Single changes to a minibinder against a GspE N-terminal domain protein

The target is a type II secretion system protein GspE N-terminal domain-containing protein from Verrucomicrobiota.

Target sequence: MRSNRLLGASLVERGLVTIEALDAANERFLELLSNASGEMRLSLLSILINEKQSLAEGKLMEYLVEEEGLGIIDVRNMEVPEELVSVTDRAECWATWTVPFDLVEDTRYLATAYYMSPAVRKFWEEKISGNIVWFAAPLETITDYLETQEAEEAKAAMVAN

Starting binder sequence: MNLAEELVKIIEKLAKQFGDFFDDIKPGLLTYVFRFYDLLSEEEKKYLIKKIKEIIEKYDKMQ

Here is the predicted structure of the unmutated complex.
Amino acid sequence: MRSNRLLGASLVERGLVTIEALDAANERFLELLSNASGEMRLSLLSILINEKQSLAEGKLMEYLVEEEGLGIIDVRNMEVPEELVSVTDRAECWATWTVPFDLVEDTRYLATAYYMSPAVRKFWEEKISGNIVWFAAPLETITDYLETQEAEEAKAAMVAN
Amino acid sequence: MNLAEELVKIIEKLAKQFGDFFDDIKPGLLTYVFRFYDLLSEEEKKYLIKKIKEIIEKYDKMQ
């Protein structure tokens, strides 16, 4: 019924996507789920930006910088502290398209493609007891980073076996 | 517990934790889960898809 409601509602409310484009993207998302394969990427944002081209990612980034005051970061070029890697649940990162990438004193730095989802922000704000500084990140940079982390983890598991 | 059961457990945990807001994380969570799809046996694939549909239906009705 209302797949991606909070993200979609935020995007429509801010004029970043039309209701019609959101409905088409939701239909495509369900279609992709029905055709599940090993290389499937299921992302409403990716469908809107890349497949349907109903949302310009540059406009989303511009909005986040100008209206929300976020910086933009590419986590693929960051050396994420091992203490963050070891305590970060990868399923939660994928689910929220969010990556904690630094910790300085009591402040966690989080890169996210899903800042427009209040639920994503609330999840991390409730999980982290210190301060959070949010950074916007293009979806591709988040997914590339997470894929690299999984490849490194799989390689380590093969050596241990 | 086999890999498909572990993946379903992860989906159920996060679906419960997000509740009414599961829809926002559903795409990313399923993207994570399907990264393991080719490692599953055919029976595990059937089980996983069945459970995913059940979970989605459960949380769509709560909205």

Binding was never measured, and every structure and outcome here is a computed prediction.

The binder change F18→I, in helix 1, appears detrimental to predicted binding. The phenylalanine rests against target A119 and F123, whereas isoleucine reaches only F123. The shorter, branched side chain probably covers this hydrophobic patch less well, and new contacts from binder L14 and D24 do not compensate. The starting design remains the parent, on which the next change is made.

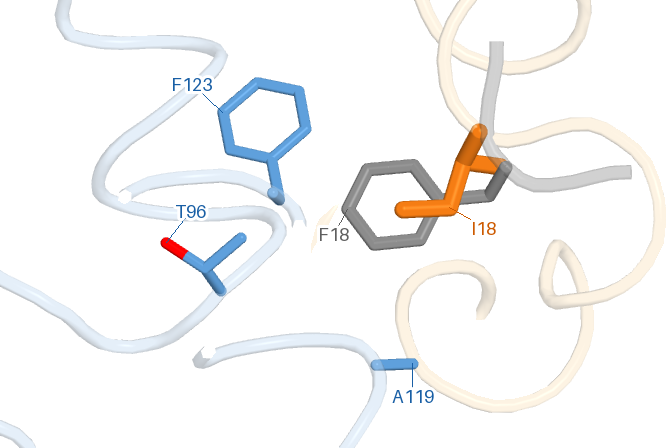
F18→I near target T96, A119 and F123, with the old side chain gray, the new one orange and target residues blue. Dashes in these pictures mark polar contacts in a single prediction; the description keeps to bonds found in a majority of the models.

The model says G28→Y, in helix 2, greatly weakens the interface. The glycine only grazes target L42, W94, A95 and W97, and with tyrosine the binder cannot be placed confidently. Glycine has no side chain, so the helix may lie too close to the target here to admit a ring.

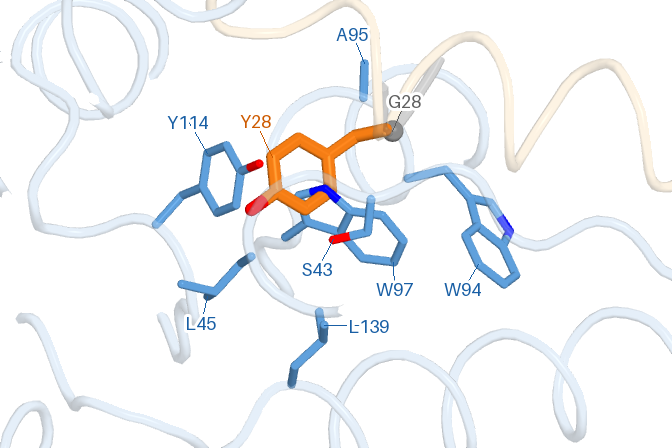
G28→Y laid onto the parent's pose, near target W94, A95, W97 and Y114.

Against the target, the D24→E variant is predicted to perform better than the parent. In helix 2, the aspartate hydrogen bonds to target S117 and the backbone of L6 and L7. Glutamate keeps these bonds, adds one to the backbone of target R5, and extends its packing to N4 and A119. Its extra methylene plausibly helps the carboxylate reach the backbone amides. E24 is carried forward.

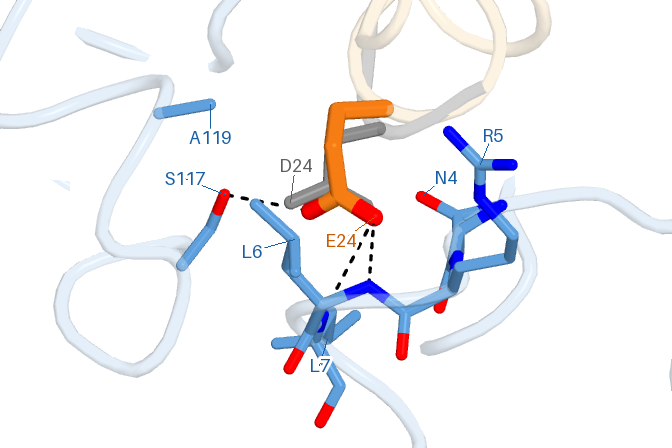
D24→E with target N4, R5, L6, L7, S117 and A119.

L14→S, in helix 1, appears to harm predicted binding. Leucine sits against target A91, while the small, polar serine makes no lasting contact. Binder F18 and P27 pick up contacts elsewhere, but the lost hydrophobic packing seems to matter more, and L14 stays.

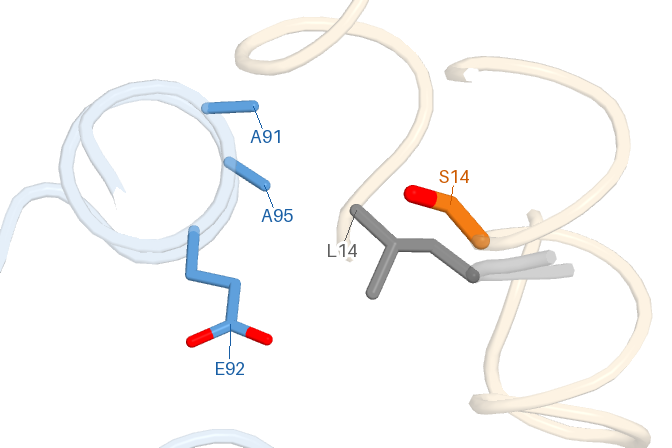
L14→S with target A91, E92 and A95.

According to the model, D23→S strengthens the interface. This helix 2 aspartate hydrogen bonds to the backbone of target N4 and R5, and serine has no consistent partner. The binder shifts, forming a salt bridge from its K13 to target E92 and a hydrogen bond from its E24 to target Y114, while some other contacts go. Any benefit may come from this repositioning, since the serine's own contacts do not explain it. S23 joins the parent.

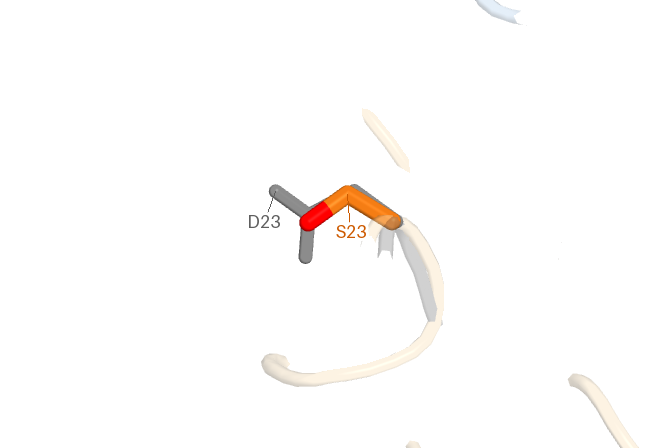
D23→S, with the old binder laid onto the new pose and no target residue near enough to draw.

The G28→A variant is predicted to fare far worse than the parent. Where glycine skims target W94, A95 and W97, the new methyl presses on A95 and W97. The binder moves, its P27 leaving target L48 and W97 and its T31 leaving target L45. Apparently even a methyl is enough to unseat helix 2.

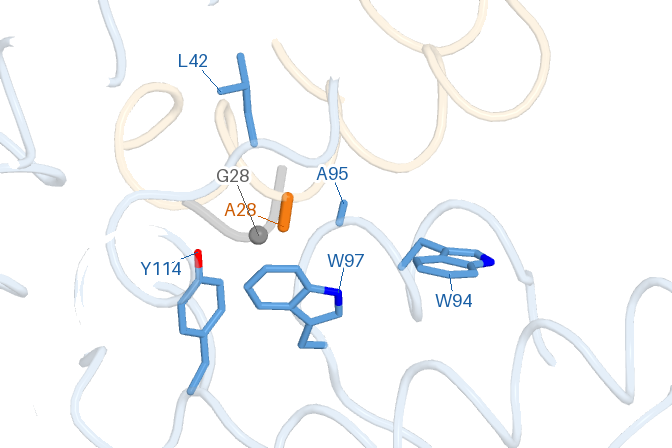
G28→A with target L42, W94, A95, W97 and Y114.

P27→F, in helix 2, appears inconsequential for predicted binding. Proline lies against target L48 and W97; phenylalanine instead meets target F29 in a shifted pose that loses the salt bridge from binder K13 to target E92. One hydrophobic contact may simply substitute for another. The parent keeps its proline.

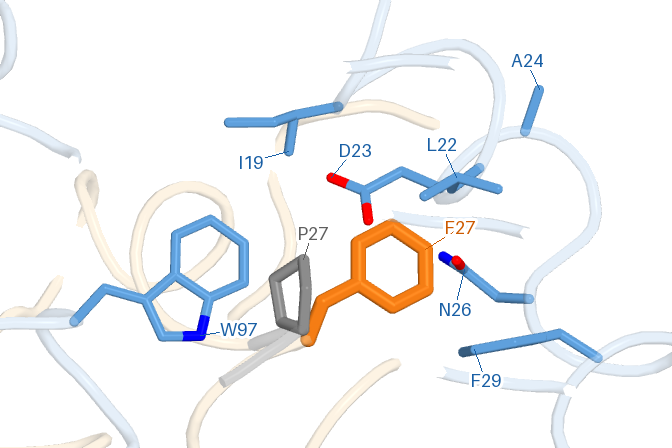
P27→F with target residues including L22, N26, F29 and W97.

The model says G28→F severely weakens the interface. Glycine's light contact with target W94, A95 and W97 gives way to a complex with no reliable arrangement. Phenylalanine lacks tyrosine's hydroxyl yet also does badly, which, together with alanine, points to bulk as the problem.

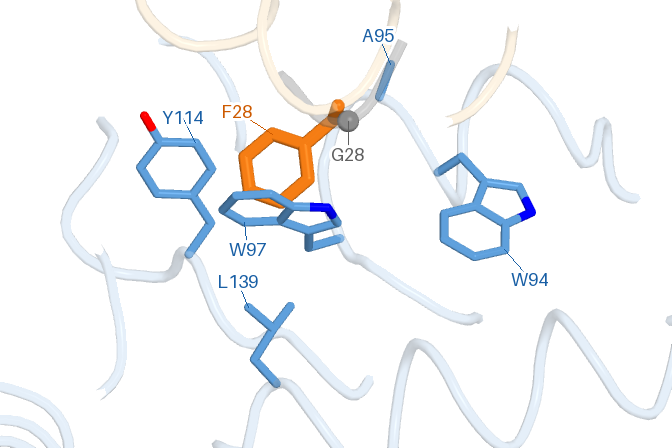
G28→F laid onto the parent's pose, near target W94, A95, W97, Y114 and L139.

Against the target, the Y37→L variant is expected to perform worse than the parent. This helix 2 tyrosine leans on target S34 and R41 and hydrogen bonds to the S34 backbone. Leucine holds none of these contacts, and the pose shifts. It probably lacks both the reach and the polar tip for this spot, so Y37 stays.

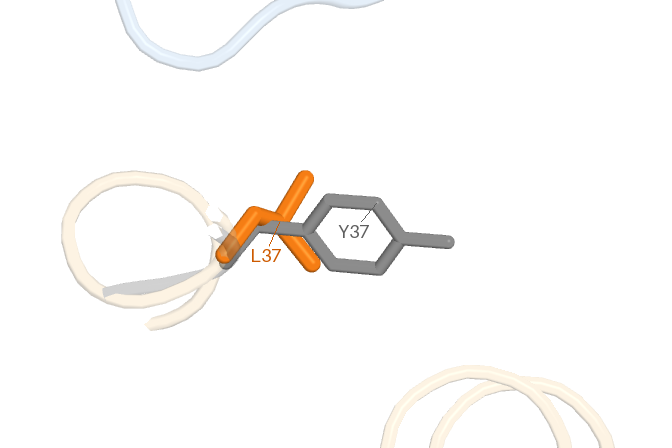
Y37→L, with the old binder laid onto the new pose and no target residue near enough to draw.

F21→N, in the loop between helices 1 and 2, appears to make little difference to predicted binding. Both side chains touch target A119, suggesting that this contact needs no aromatic ring. Binder K13 and F34 lose contacts with target E92 and R41 at no evident cost. The parent is unchanged.

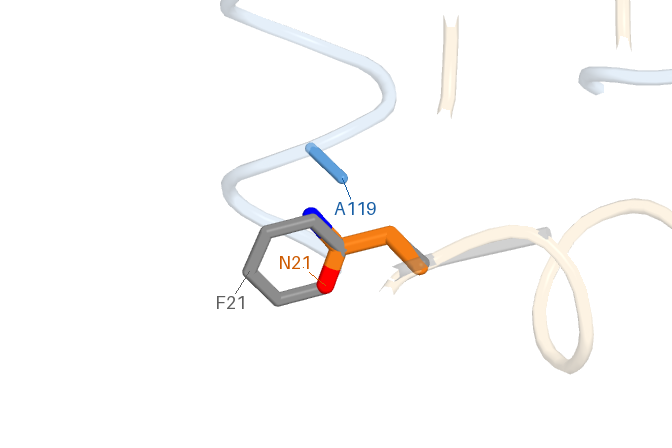
F21→N beside target A119.

The model finds that P27→G strengthens the interface. Proline's packing against target L48 and W97 is replaced by faint contact with target F29 and L42. As the binder resettles, its L14 gains target A91 and E92 and its F21 gains target R5, though its K13 loses the salt bridge. Removing the rigid ring may let helix 2 seat differently. G27 is carried forward.

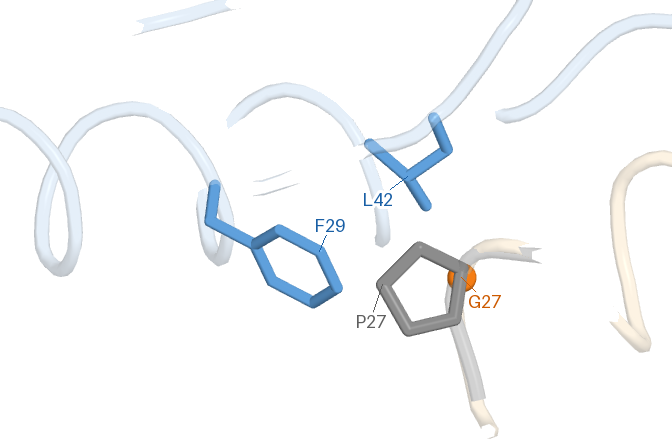
P27→G, with the old binder laid onto the new pose, near target F29 and L42.

The G27→E variant performs far worse than its parent in the prediction. Unlike glycine, glutamate makes extensive contact, hydrogen bonding to target N4, Y114 and the L44 backbone and lying against F29, L42 and S43. Meanwhile binder L14 loses target E92 and F123, and binder F21 loses target R5. Since phenylalanine is tolerated here in an earlier variant, size alone is an unlikely cause; partly burying a charge may cost more than the new bonds repay.

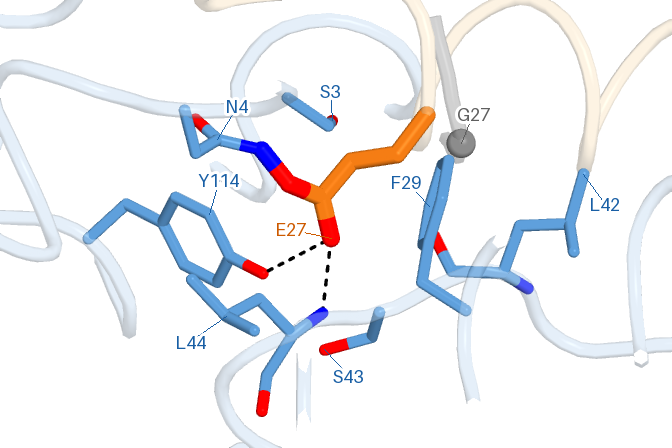
G27→E with target N4, F29, L42, S43, L44 and Y114.

D20→E, in the binder's loop, appears neutral for predicted binding. Neither residue keeps a contact with the target, so the extra length presumably has nothing to reach, unlike the same swap at binder position 24. D20 stays.

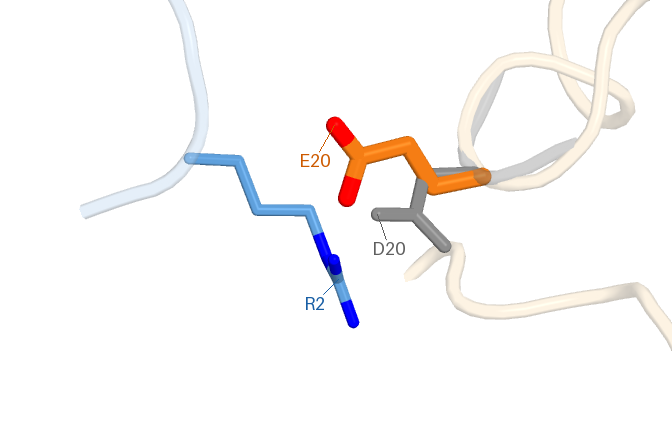
D20→E near target R2.

The model says F34→D, in helix 2, weakens the interface. The ring lies across the target loop of A36, S37 and G38, whereas aspartate touches only G38. A short, charged side chain is probably a poor substitute for a broad nonpolar face over these small residues.

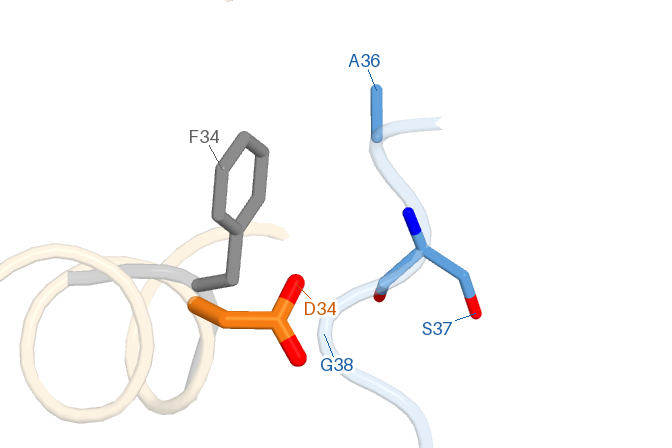
F34→D with target A36, S37 and G38.

Against the target, the L14→F variant is predicted to fall short of the parent. Leucine contacts target A91, E92 and F123; phenylalanine keeps the first two but trades F123 for A95, and binder K26 loses target L33. With serine also unfavorable, this position seems to depend on leucine's size and shape as well as its hydrophobicity.

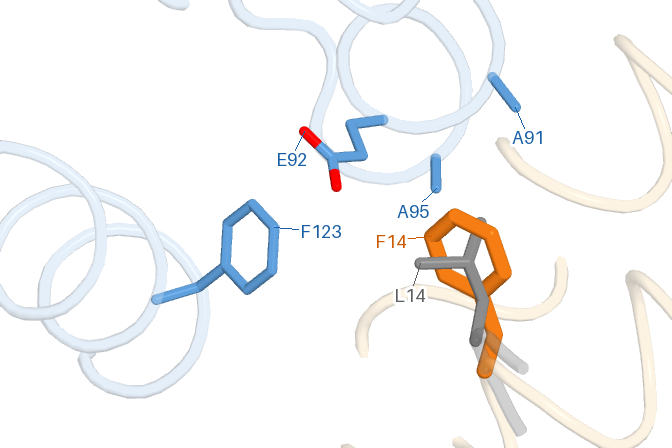
L14→F with target A91, E92, A95 and F123.

Y32→I, in helix 2, appears highly detrimental to predicted binding. Tyrosine spans target R90, A91 and W94, and isoleucine gives up R90. Binder L14 also loses target A91, E92 and F123, so the large ring may help hold both binder helices in position against the target.

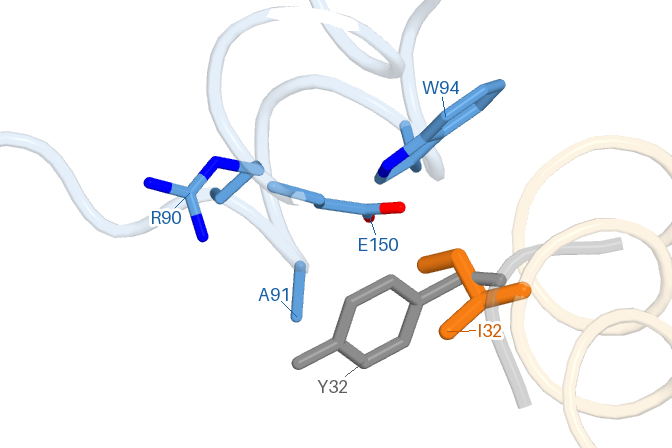
Y32→I with target R90, A91, W94 and E150.

The model says F21→N, now made on the parent carrying G27, leaves the interface about as strong as before. Phenylalanine touches target R5 and A119, and asparagine keeps only A119, while binder E24 trades packing against target L7 for A119. The ring again seems dispensable, but the change is not kept.

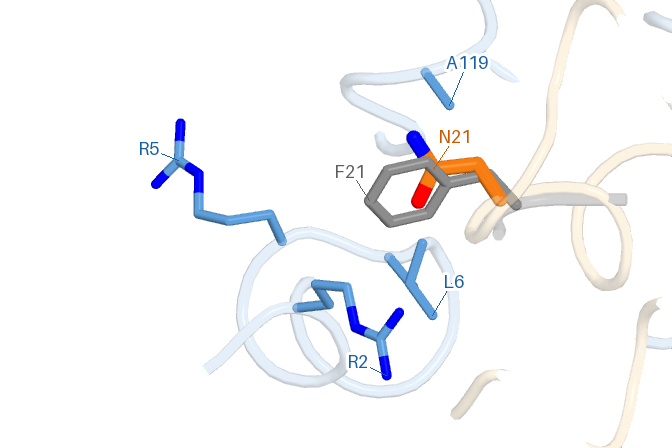
F21→N with target R2, R5, L6 and A119.

The best design overall combines D23→S, D24→E and P27→G. It is predicted to be far better than the starting design, with a confidently modelled interface.

Final binder sequence: MNLAEELVKIIEKLAKQFGDFFSEIKGGLLTYVFRFYDLLSEEEKKYLIKKIKEIIEKYDKMQ

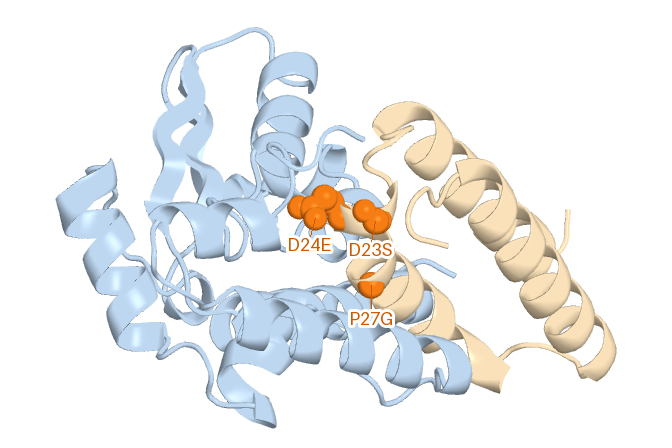
The final complex, with the target pale blue, the binder pale orange and the side chains that differ from the start as orange spheres.

The predictions favor a binder whose helix 2 lies close against the target around W94, A95 and W97. That calls for glycine at binder position 28, where every replacement tried is very costly. At binder position 27, glycine does best and glutamate is to be avoided. Binder position 24 favors glutamate, which in the final model hydrogen bonds to target S117 and the L7 backbone, and serine is preferred to aspartate beside it at 23.

Around this close approach, the predictions favor well-fitted, largely hydrophobic side chains: binder L14 on target A91, E92 and F123, binder F18 on target A119 and F123, binder Y32 on target R90, A91 and W94, and binder F34 on the target loop from A36 to G38. Avoid shrinking these, especially Y32, or enlarging L14. Binder Y37 is preferred to leucine, although it is not among the final contacts.

Binder T31 hydrogen bonds to the target L42 backbone, and binder R35 forms salt bridges with target E147 and E150, but no variant tests their importance. Binder loop positions 20 and 21 tolerate the changes tried, making them the likeliest places to vary without a loss of predicted binding.